# Fitting an antibody Fv to a fimbrial protein

How do you grip a surface where exposed strand backbone, a glycine-rich loop, charged side chains and greasy patches sit side by side? Covering it means replacing the water around its polar groups with suitable partners while also fitting the nonpolar parts. That is the problem at this site on a fimbrial protein from Morganellaceae.

The target, possibly one domain of the protein: MRLTFTGTADSTDITSLYKNNGTATNIAIQLQSGDGATPLGNSKVLTIPTNGQPLVSIPLRTRAFSSLGNGTSGTLSANITATITYL

The starting Fv: VH: EVQLQQSGAELVRPGASVKLSCTASGFTIIYYDIHWVKQRPEQGLEWIGRIDPYDGDTEYDPSFQGKATITADTSSNTAYLELSSLTSEDTAVYYCTRMNPLVENEPDYWGQGTSVTVSS VL: DIQMTQSPASLSASVGETVTITCRASGNIDFYLAWYQQKQGKSPQLLVYNAKYLADGVPSRFSGSGSGTQYSLKINSLQPEDFGSYYCQHYGFDSLPTFGGGTKLEVK

Structure prediction before any mutation:
């Protein structure tokens, strides 16, 4: 099973960050694998081995990310689509 | 092009400390974990630990607790491995790597390795 | 707390032979296993991820298989460039990366 993640990339790093559509400035949103080890930016594909199990749990986490350290207070919002593909 | 360039070979005395460097080019390390791997002469690979350079969070194999300290300097795009109280068991090649085996379209990147020789 | 046991530790073979290297995990790892190749004096390179998928550029003579606690790397029709060391690695969500002990593949 494959999960392909898509969303609007943030210009500070288009490979790991999604743009914040909320009111906070200088803040981006990073989606990660559940262990926090792997960023899942726009176009990234997470491969999940399936064992014929009817239910598969896929832990994910997110964080607010300020590359320059000057993030402002405000709201955070991003739309990220996970497309599931079986091969 | 993504590269991890490691510092040069070290010849050190037992009981000393050494600090190895790993400088990234082609990507900015604050977005990715950097891992360190040990390989003793004619032996296998051992995972030492990792760092998230954005917040400095680290994780170590229990066998390297107290031996290894991993740090990062985002302004120089460099990760570091410090080894303390060196013994002959610390004689090895040390690799830094950006490994992402869960992500299909993101290849692994490995540094060239740094040889550390602990000799009396 | 998964431990990986890799066998054999060393293996001699001739060009054109087929070889199989195995890894056994101390518990079920659900296909979260990679295979790495390391040539003499070089850094490791990813061959196989998720037990059976070849990394980009890896020749089709390599294949990974297995399930549960038992996994194998098969090399059909060995080529001169295939001699070196091979390592399995367990990884996954909330798991520390763990390497097998390695297999040194030497020319007979």

All structures and binding effects here are computed, and none is measured in a lab. Numbering is sequential along each chain. Binder residues carry HC (heavy chain) or LC (light chain), and unlabelled residues are the target's. Each trial is compared with the reference, the best design so far.

## Trial 1: HC 31 and 32

With leucines in place of HC Tyr31 and HC Tyr32, predicted affinity stays about the same. HC Leu31 keeps contact with Asp13 and Phe65 but cannot reproduce the tyrosine's hydrogen bonds to Thr12 and Ser67. HC Leu32 still meets Pro39 but loses the bond to Thr15. A new salt bridge from HC Asp52 to Arg61 may partly compensate. The starting design remains the reference.

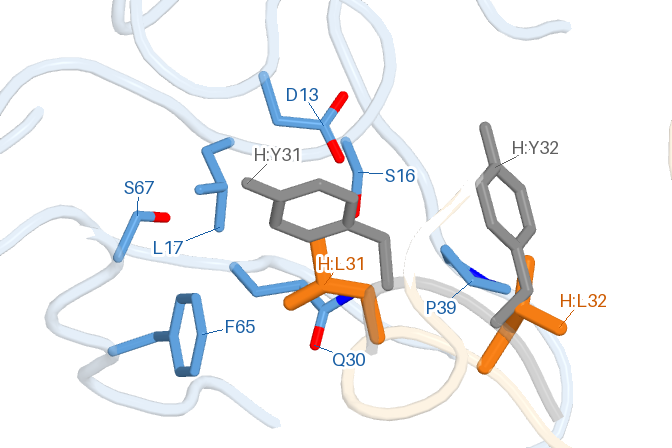
Leucines in place of HC Tyr31 and HC Tyr32 near Asp13, Pro39 and Phe65, with old side chains gray, new ones orange and target residues blue. Throughout, dashed lines are the polar contacts of just the one model drawn; the discussion ignores those that don't recur across predictions.

## Trial 2: HC 31 and 102

With leucine in place of HC Tyr31 and asparagine in place of HC Leu102, binding would probably be improved. HC Leu31 gives up the side-chain hydrogen bonds and settles against Leu17, Gln30 and Phe65, a largely nonpolar patch. HC Asn102 meets Leu46 and pairs backbone to backbone with Thr47, where the leucine only grazes the strand. Neither change is isolated, and both carry forward.

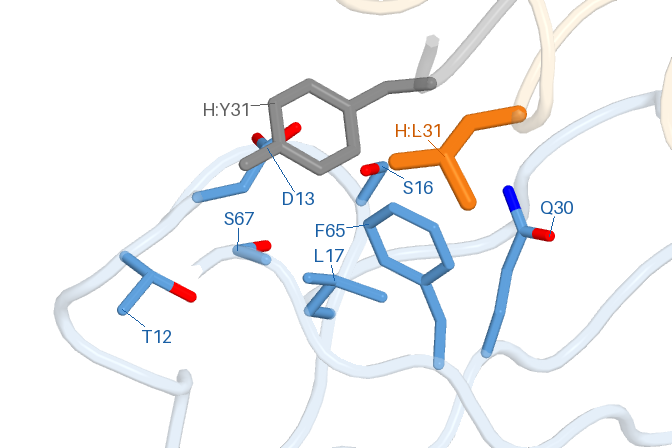
Leucine in place of HC Tyr31, near Leu17, Gln30 and Phe65.

## Trial 3: HC 105 and LC 28

Isoleucine in place of HC Asn105 and leucine in place of LC Asn28, versus the reference: a large predicted advantage to the reference. The variant has no reliable docked structure. HC Asn105 hydrogen-bonds to the backbone of Ser43 and Val45, which an isoleucine side chain cannot do. LC Asn28 only brushes Asn51, so the HC change is the likelier cause.

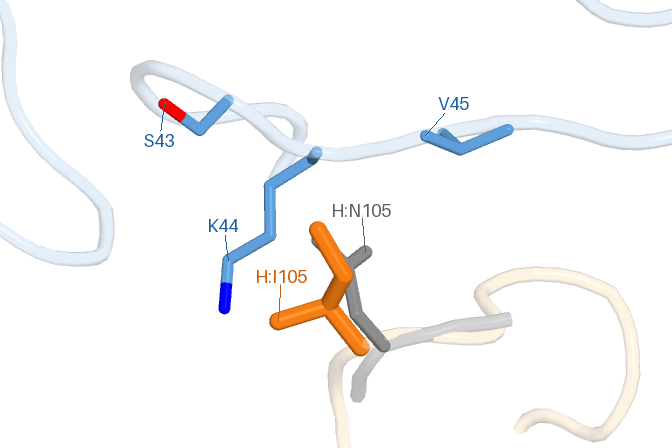
Isoleucine in place of HC Asn105, beside Ser43, Lys44 and Val45.

## Trial 4: HC 28 and 30, LC 31 and 94

This trial puts asparagine in place of HC Thr28, threonine in place of HC Ile30, isoleucine in place of LC Phe31 and tyrosine in place of LC Asp94. Predicted affinity goes up.

HC Thr30 keeps the Phe65 contact, and LC Ile31 adds Thr47 to the existing Pro49 contact. HC Asn28 and LC Tyr94 skim Phe65 and Pro59, respectively, where their predecessors make no steady contact. Nearby, HC Tyr32 gains hydrogen bonds to Asp13 and Thr15. Credit cannot be divided here, and all four changes enter the reference.

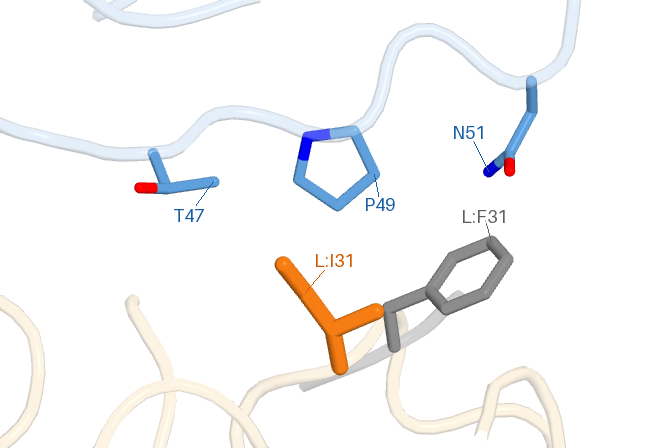
Isoleucine in place of LC Phe31, near Thr47, Pro49 and Asn51.

## Trial 5: HC 30 and LC 91

If isoleucine were put in place of HC Thr30 and histidine in place of LC Tyr91, binding would probably be badly compromised. Both residues at HC 30 touch Phe65, and neither at LC 91 steadily touches the target. HC Tyr32 loses its bond to Asp13, but the contacts hardly explain so large a drop.

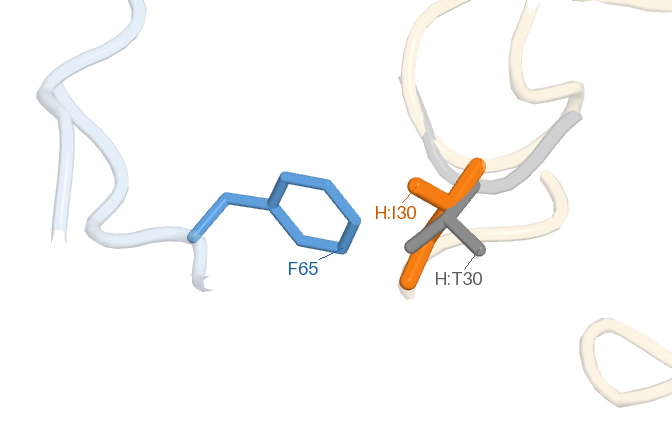
Isoleucine in place of HC Thr30, beside Phe65.

## Trial 6: HC 30 and 54, LC 30 and 93

Here lysine goes in place of HC Thr30, histidine in place of HC Tyr54, asparagine in place of LC Asp30 and threonine in place of LC Phe93. The prediction strongly favors the reference, and the variant's placement is uncertain. In the reference, HC Tyr54 lies against Arg63 and Phe65, and LC Phe93 covers Ser33, Leu46 and Ile48. Shrinking both side chains plausibly costs packing, though any of the changes could contribute.

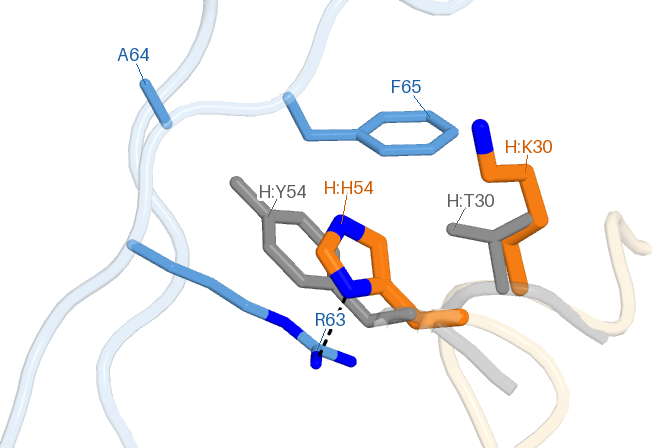
Histidine in place of HC Tyr54 and lysine in place of HC Thr30, near Arg63, Ala64 and Phe65.

## Trial 7: HC 54

With glutamate in place of HC Tyr54, predicted affinity falls sharply. Glutamate forms a salt bridge with Arg63 but gives up the ring's contacts with Arg63 and Phe65 and the hydrogen bond to the Ala64 backbone. HC Asp52 also loses its bridge to Arg61. An extra ion pair, costly to desolvate, seems a poor trade for a well-seated tyrosine.

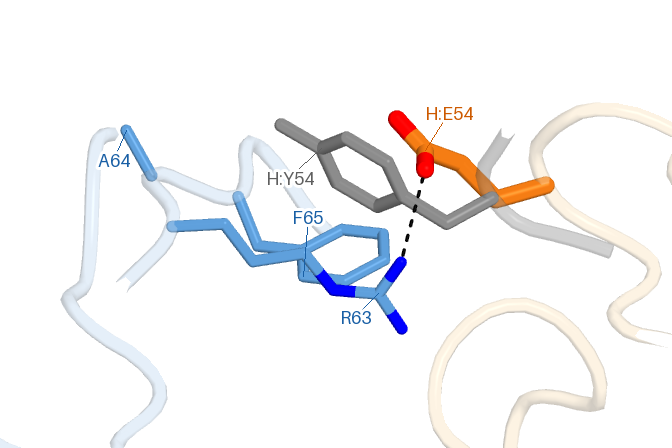
Glutamate in place of HC Tyr54, near Arg63, Ala64 and Phe65.

## Trial 8: HC 33

With histidine in place of HC Asp33, binding would probably be improved. Histidine keeps the Ala37 contact and adds a hydrogen bond to the Gly36 backbone. It can donate to a carbonyl, which a charged aspartate cannot, and it removes a negative charge near the loop bearing Asp35. Either may help, despite the loss of the bridge from HC Asp52 to Arg61. This variant becomes the reference.

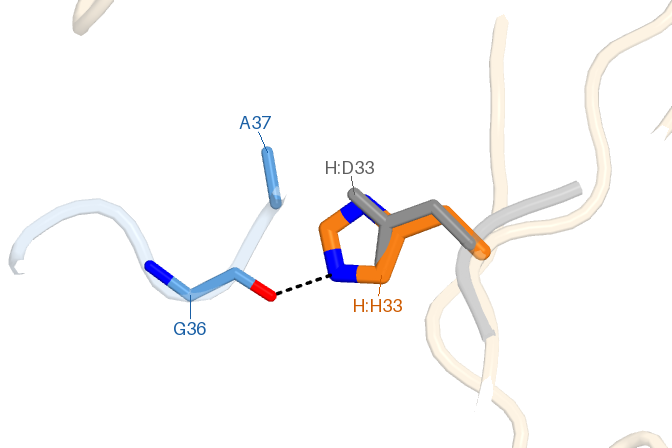
Histidine in place of HC Asp33, beside Gly36 and Ala37.

## Trial 9: HC 100 and 103, LC 30 and 93

This variant has glutamine in place of HC Asn100, phenylalanine in place of HC Val103, arginine in place of LC Asp30 and leucine in place of LC Phe93. The reference holds a large predicted advantage, and no dependable complex emerges. HC Asn100 and HC Val103 both sit against Thr38, so larger residues may crowd it. The charge reversal also puts the bond from LC Asp30 to Asn51 at risk.

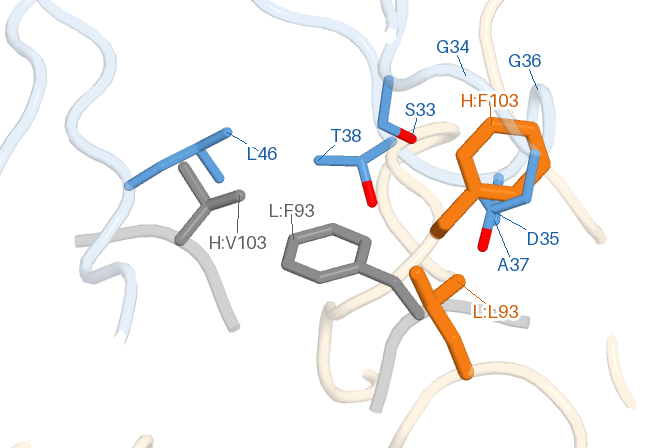
Phenylalanine in place of HC Val103 and leucine in place of LC Phe93, laid onto the reference pose near Ser33, Thr38 and Leu46.

## Trial 10: HC 28

With aspartate in place of HC Asn28, predicted affinity goes down. Both touch Phe65, but HC Thr30 loses its contact with that ring and its backbone bond to Arg63, while HC Leu31 loses side-chain contact with Gln30. The shapes are nearly identical, so a charge beside Phe65 may be what unsettles the loop.

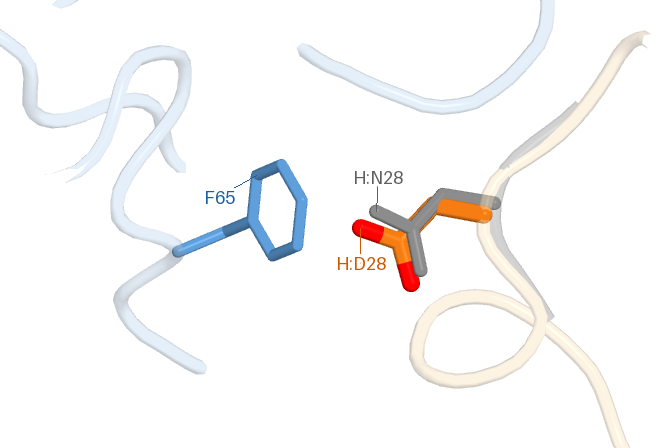
Aspartate in place of HC Asn28, beside Phe65.

## Trial 11: HC 32

If leucine were put in place of HC Tyr32, binding would probably be severely compromised. The model finds no convincing way to dock it. The tyrosine rests on Pro39 and hydrogen-bonds to Asp13 and Thr15, and leucine has no hydroxyl. The same change is part of a tie in trial 1, before the Asp13 bond exists, so the tyrosine's value seems to depend on its surroundings.

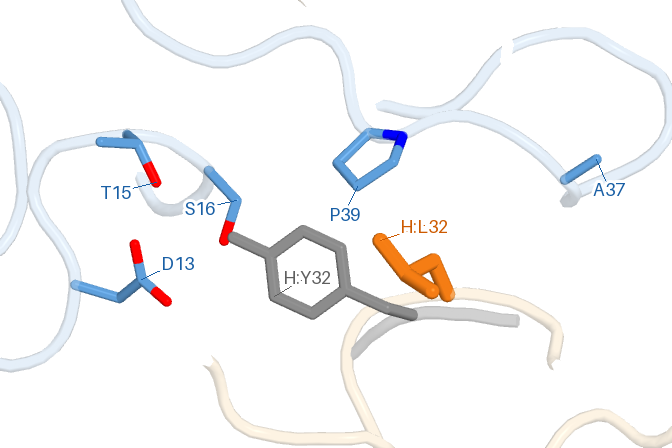
Leucine in place of HC Tyr32, near Asp13, Thr15 and Pro39.

## Trial 12: HC 31, 33 and 54, LC 53

The changes are isoleucine in place of HC Leu31, arginine in place of HC His33, leucine in place of HC Tyr54 and methionine in place of LC Tyr53. The reference is predicted to be far ahead, and the variant's orientation is unresolved. LC Tyr53 only grazes Leu87, whereas the HC residues engage Leu17, Gly36 and Ala64, respectively. That makes the HC changes the likelier culprits.

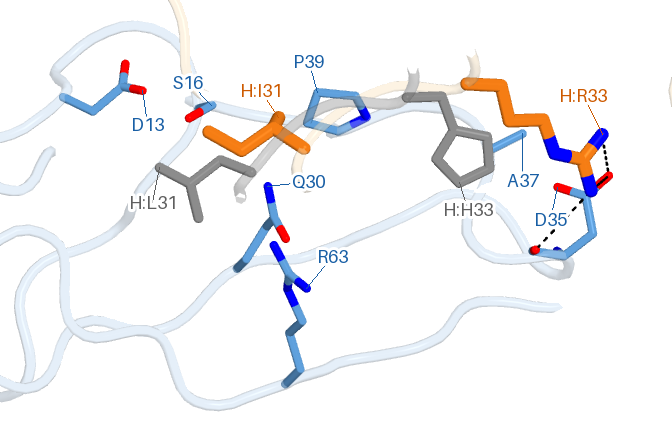
Isoleucine in place of HC Leu31 and arginine in place of HC His33, near Asp13, Gln30 and Ala37.

## Trial 13: LC 94

With serine in place of LC Tyr94, predicted affinity drops steeply. In the current reference, the tyrosine lies along Gly34 and Asp35 and hydrogen-bonds to their backbone. Serine only brushes Asp35, and LC Asp30 loses its bond to Asn51. A hydroxyl apparently needs the ring's reach and surface to be useful here.

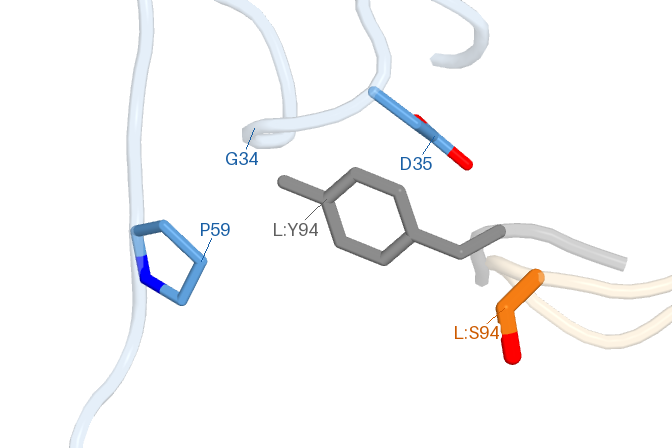
Serine in place of LC Tyr94, near Gly34, Asp35 and Pro59.

## Trial 14: HC 54 and 102, LC 91 and 93

With leucine in place of HC Tyr54, serine in place of HC Asn102, phenylalanine in place of LC Tyr91 and valine in place of LC Phe93, binding would probably be greatly weakened. The complex cannot be modelled reliably. HC Asn102 and LC Tyr91 make only glancing contacts in the reference, so suspicion falls on the rings removed from Arg63 and Leu46.

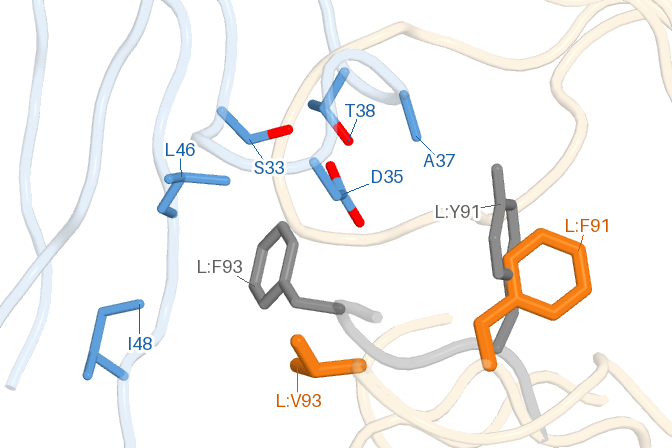
Valine in place of LC Phe93 and phenylalanine in place of LC Tyr91, laid onto the reference pose near Ser33, Ala37 and Leu46.

## Trial 15: HC 31 and 54

Valine in place of HC Leu31 and alanine in place of HC Tyr54, versus the reference: a large predicted advantage to the reference. The variant has no trustworthy binding geometry. Valine may be too short to span Asp13, Leu17, Gln30 and Phe65, and alanine offers little to cover Arg63. Their separate costs are unknown.

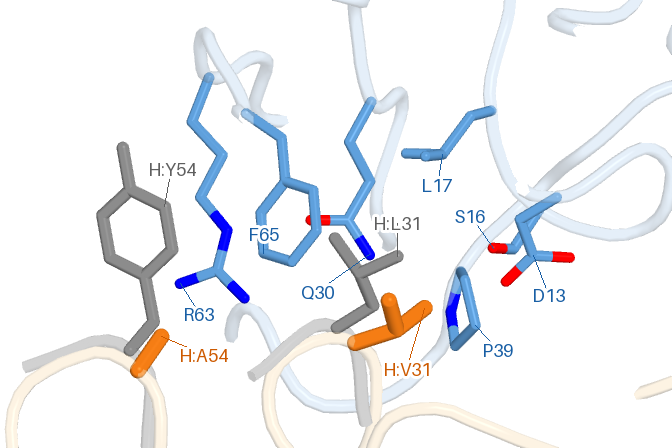
Valine in place of HC Leu31 and alanine in place of HC Tyr54, near Leu17, Arg63 and Phe65.

## Trial 16: HC 104 and LC 91

With tyrosine in place of HC Glu104 and leucine in place of LC Tyr91, predicted affinity falls a long way. Docking is inconclusive. HC Glu104 pairs with the Val45 backbone and forms a salt bridge with Arg2, which tyrosine cannot. LC Tyr91 scarcely meets Ala37, but it may support the binder's own loops, so either change could matter.

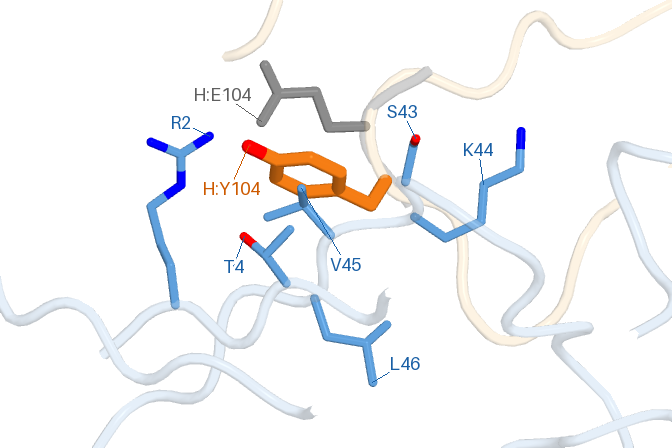
Tyrosine in place of HC Glu104, laid onto the reference pose near Arg2 and Val45.

## Trial 17: LC 94

If the original aspartate were put in place of LC Tyr94, binding would probably be compromised. The contacts with Gly34 and Asp35 vanish, leaving no steady partner. As with serine, short reach is a plausible cause. The contacts do not explain why serine fares worse.

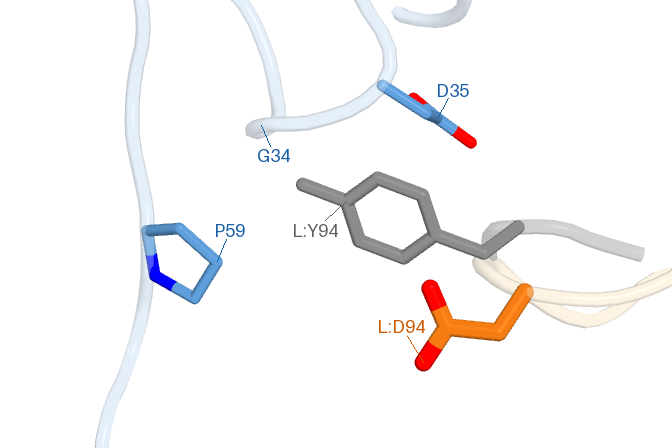
Aspartate in place of LC Tyr94, near Gly34, Asp35 and Pro59.

## Trial 18: LC 31

The original phenylalanine in place of LC Ile31, versus the reference: predicted advantage to the reference. The ring contacts Pro49 and Asn51 instead of Thr47. LC Asp30 loses Pro49 and LC Tyr94 loses its bond to Gly34, although HC Asn102 and HC Asn105 gain backbone hydrogen bonds. The bulkier side chain may displace its LC neighbors.

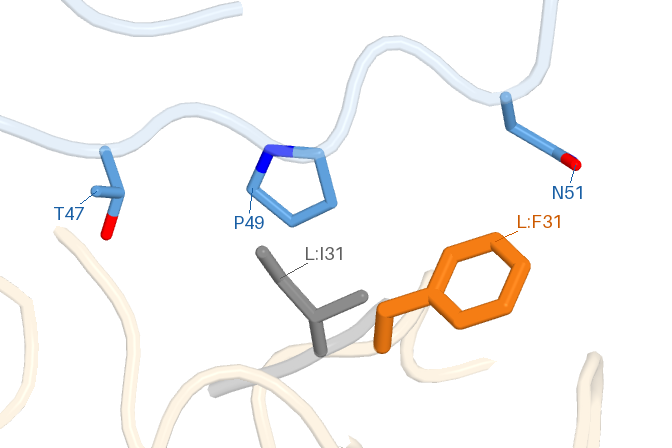
Phenylalanine in place of LC Ile31, near Thr47, Pro49 and Asn51.

## What this target wants

The best design is the trial 8 variant: VH: EVQLQQSGAELVRPGASVKLSCTASGFNITLYHIHWVKQRPEQGLEWIGRIDPYDGDTEYDPSFQGKATITADTSSNTAYLELSSLTSEDTAVYYCTRMNPNVENEPDYWGQGTSVTVSS VL: DIQMTQSPASLSASVGETVTITCRASGNIDIYLAWYQQKQGKSPQLLVYNAKYLADGVPSRFSGSGSGTQYSLKINSLQPEDFGSYYCQHYGFYSLPTFGGGTKLEVK

It carries HC Asn28, Thr30, Leu31, His33 and Asn102, plus LC Ile31 and Tyr94. It is predicted to bind far better than the starting Fv, with moderate confidence in the modelled interface.

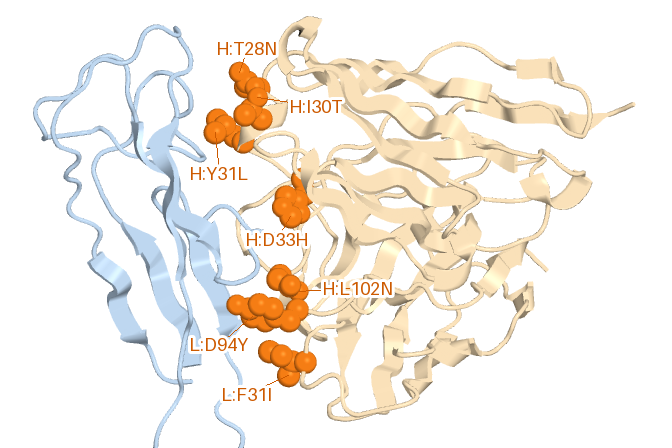
The final complex, with the target pale blue, the binder pale orange and side chains that differ from the start as orange spheres.

The predictions favor rings that both cover surface and form hydrogen bonds: HC Tyr32 at Asp13 and Thr15, HC His33 at Gly36, HC Tyr54 at Arg63 and Ala64, and LC Tyr94 along Gly34 and Asp35. They also prefer a compact hydrophobe at LC 31 beside Thr47 and a neutral amide at HC 28 beside Phe65. Single changes support each of these.

With evidence only from combined changes, they favor keeping HC Leu31 against Leu17 and Phe65, LC Phe93 over Leu46, HC Glu104 paired with Arg2, and polar HC Asn105 along the Lys44 strand.

The predictions argue against acids at HC 28, 33 and 54, short side chains at LC 94, and phenylalanine at LC 31. Above all, they discourage giving up a well-fitted, hydrogen-bonding ring just because a nearby target charge invites a salt bridge.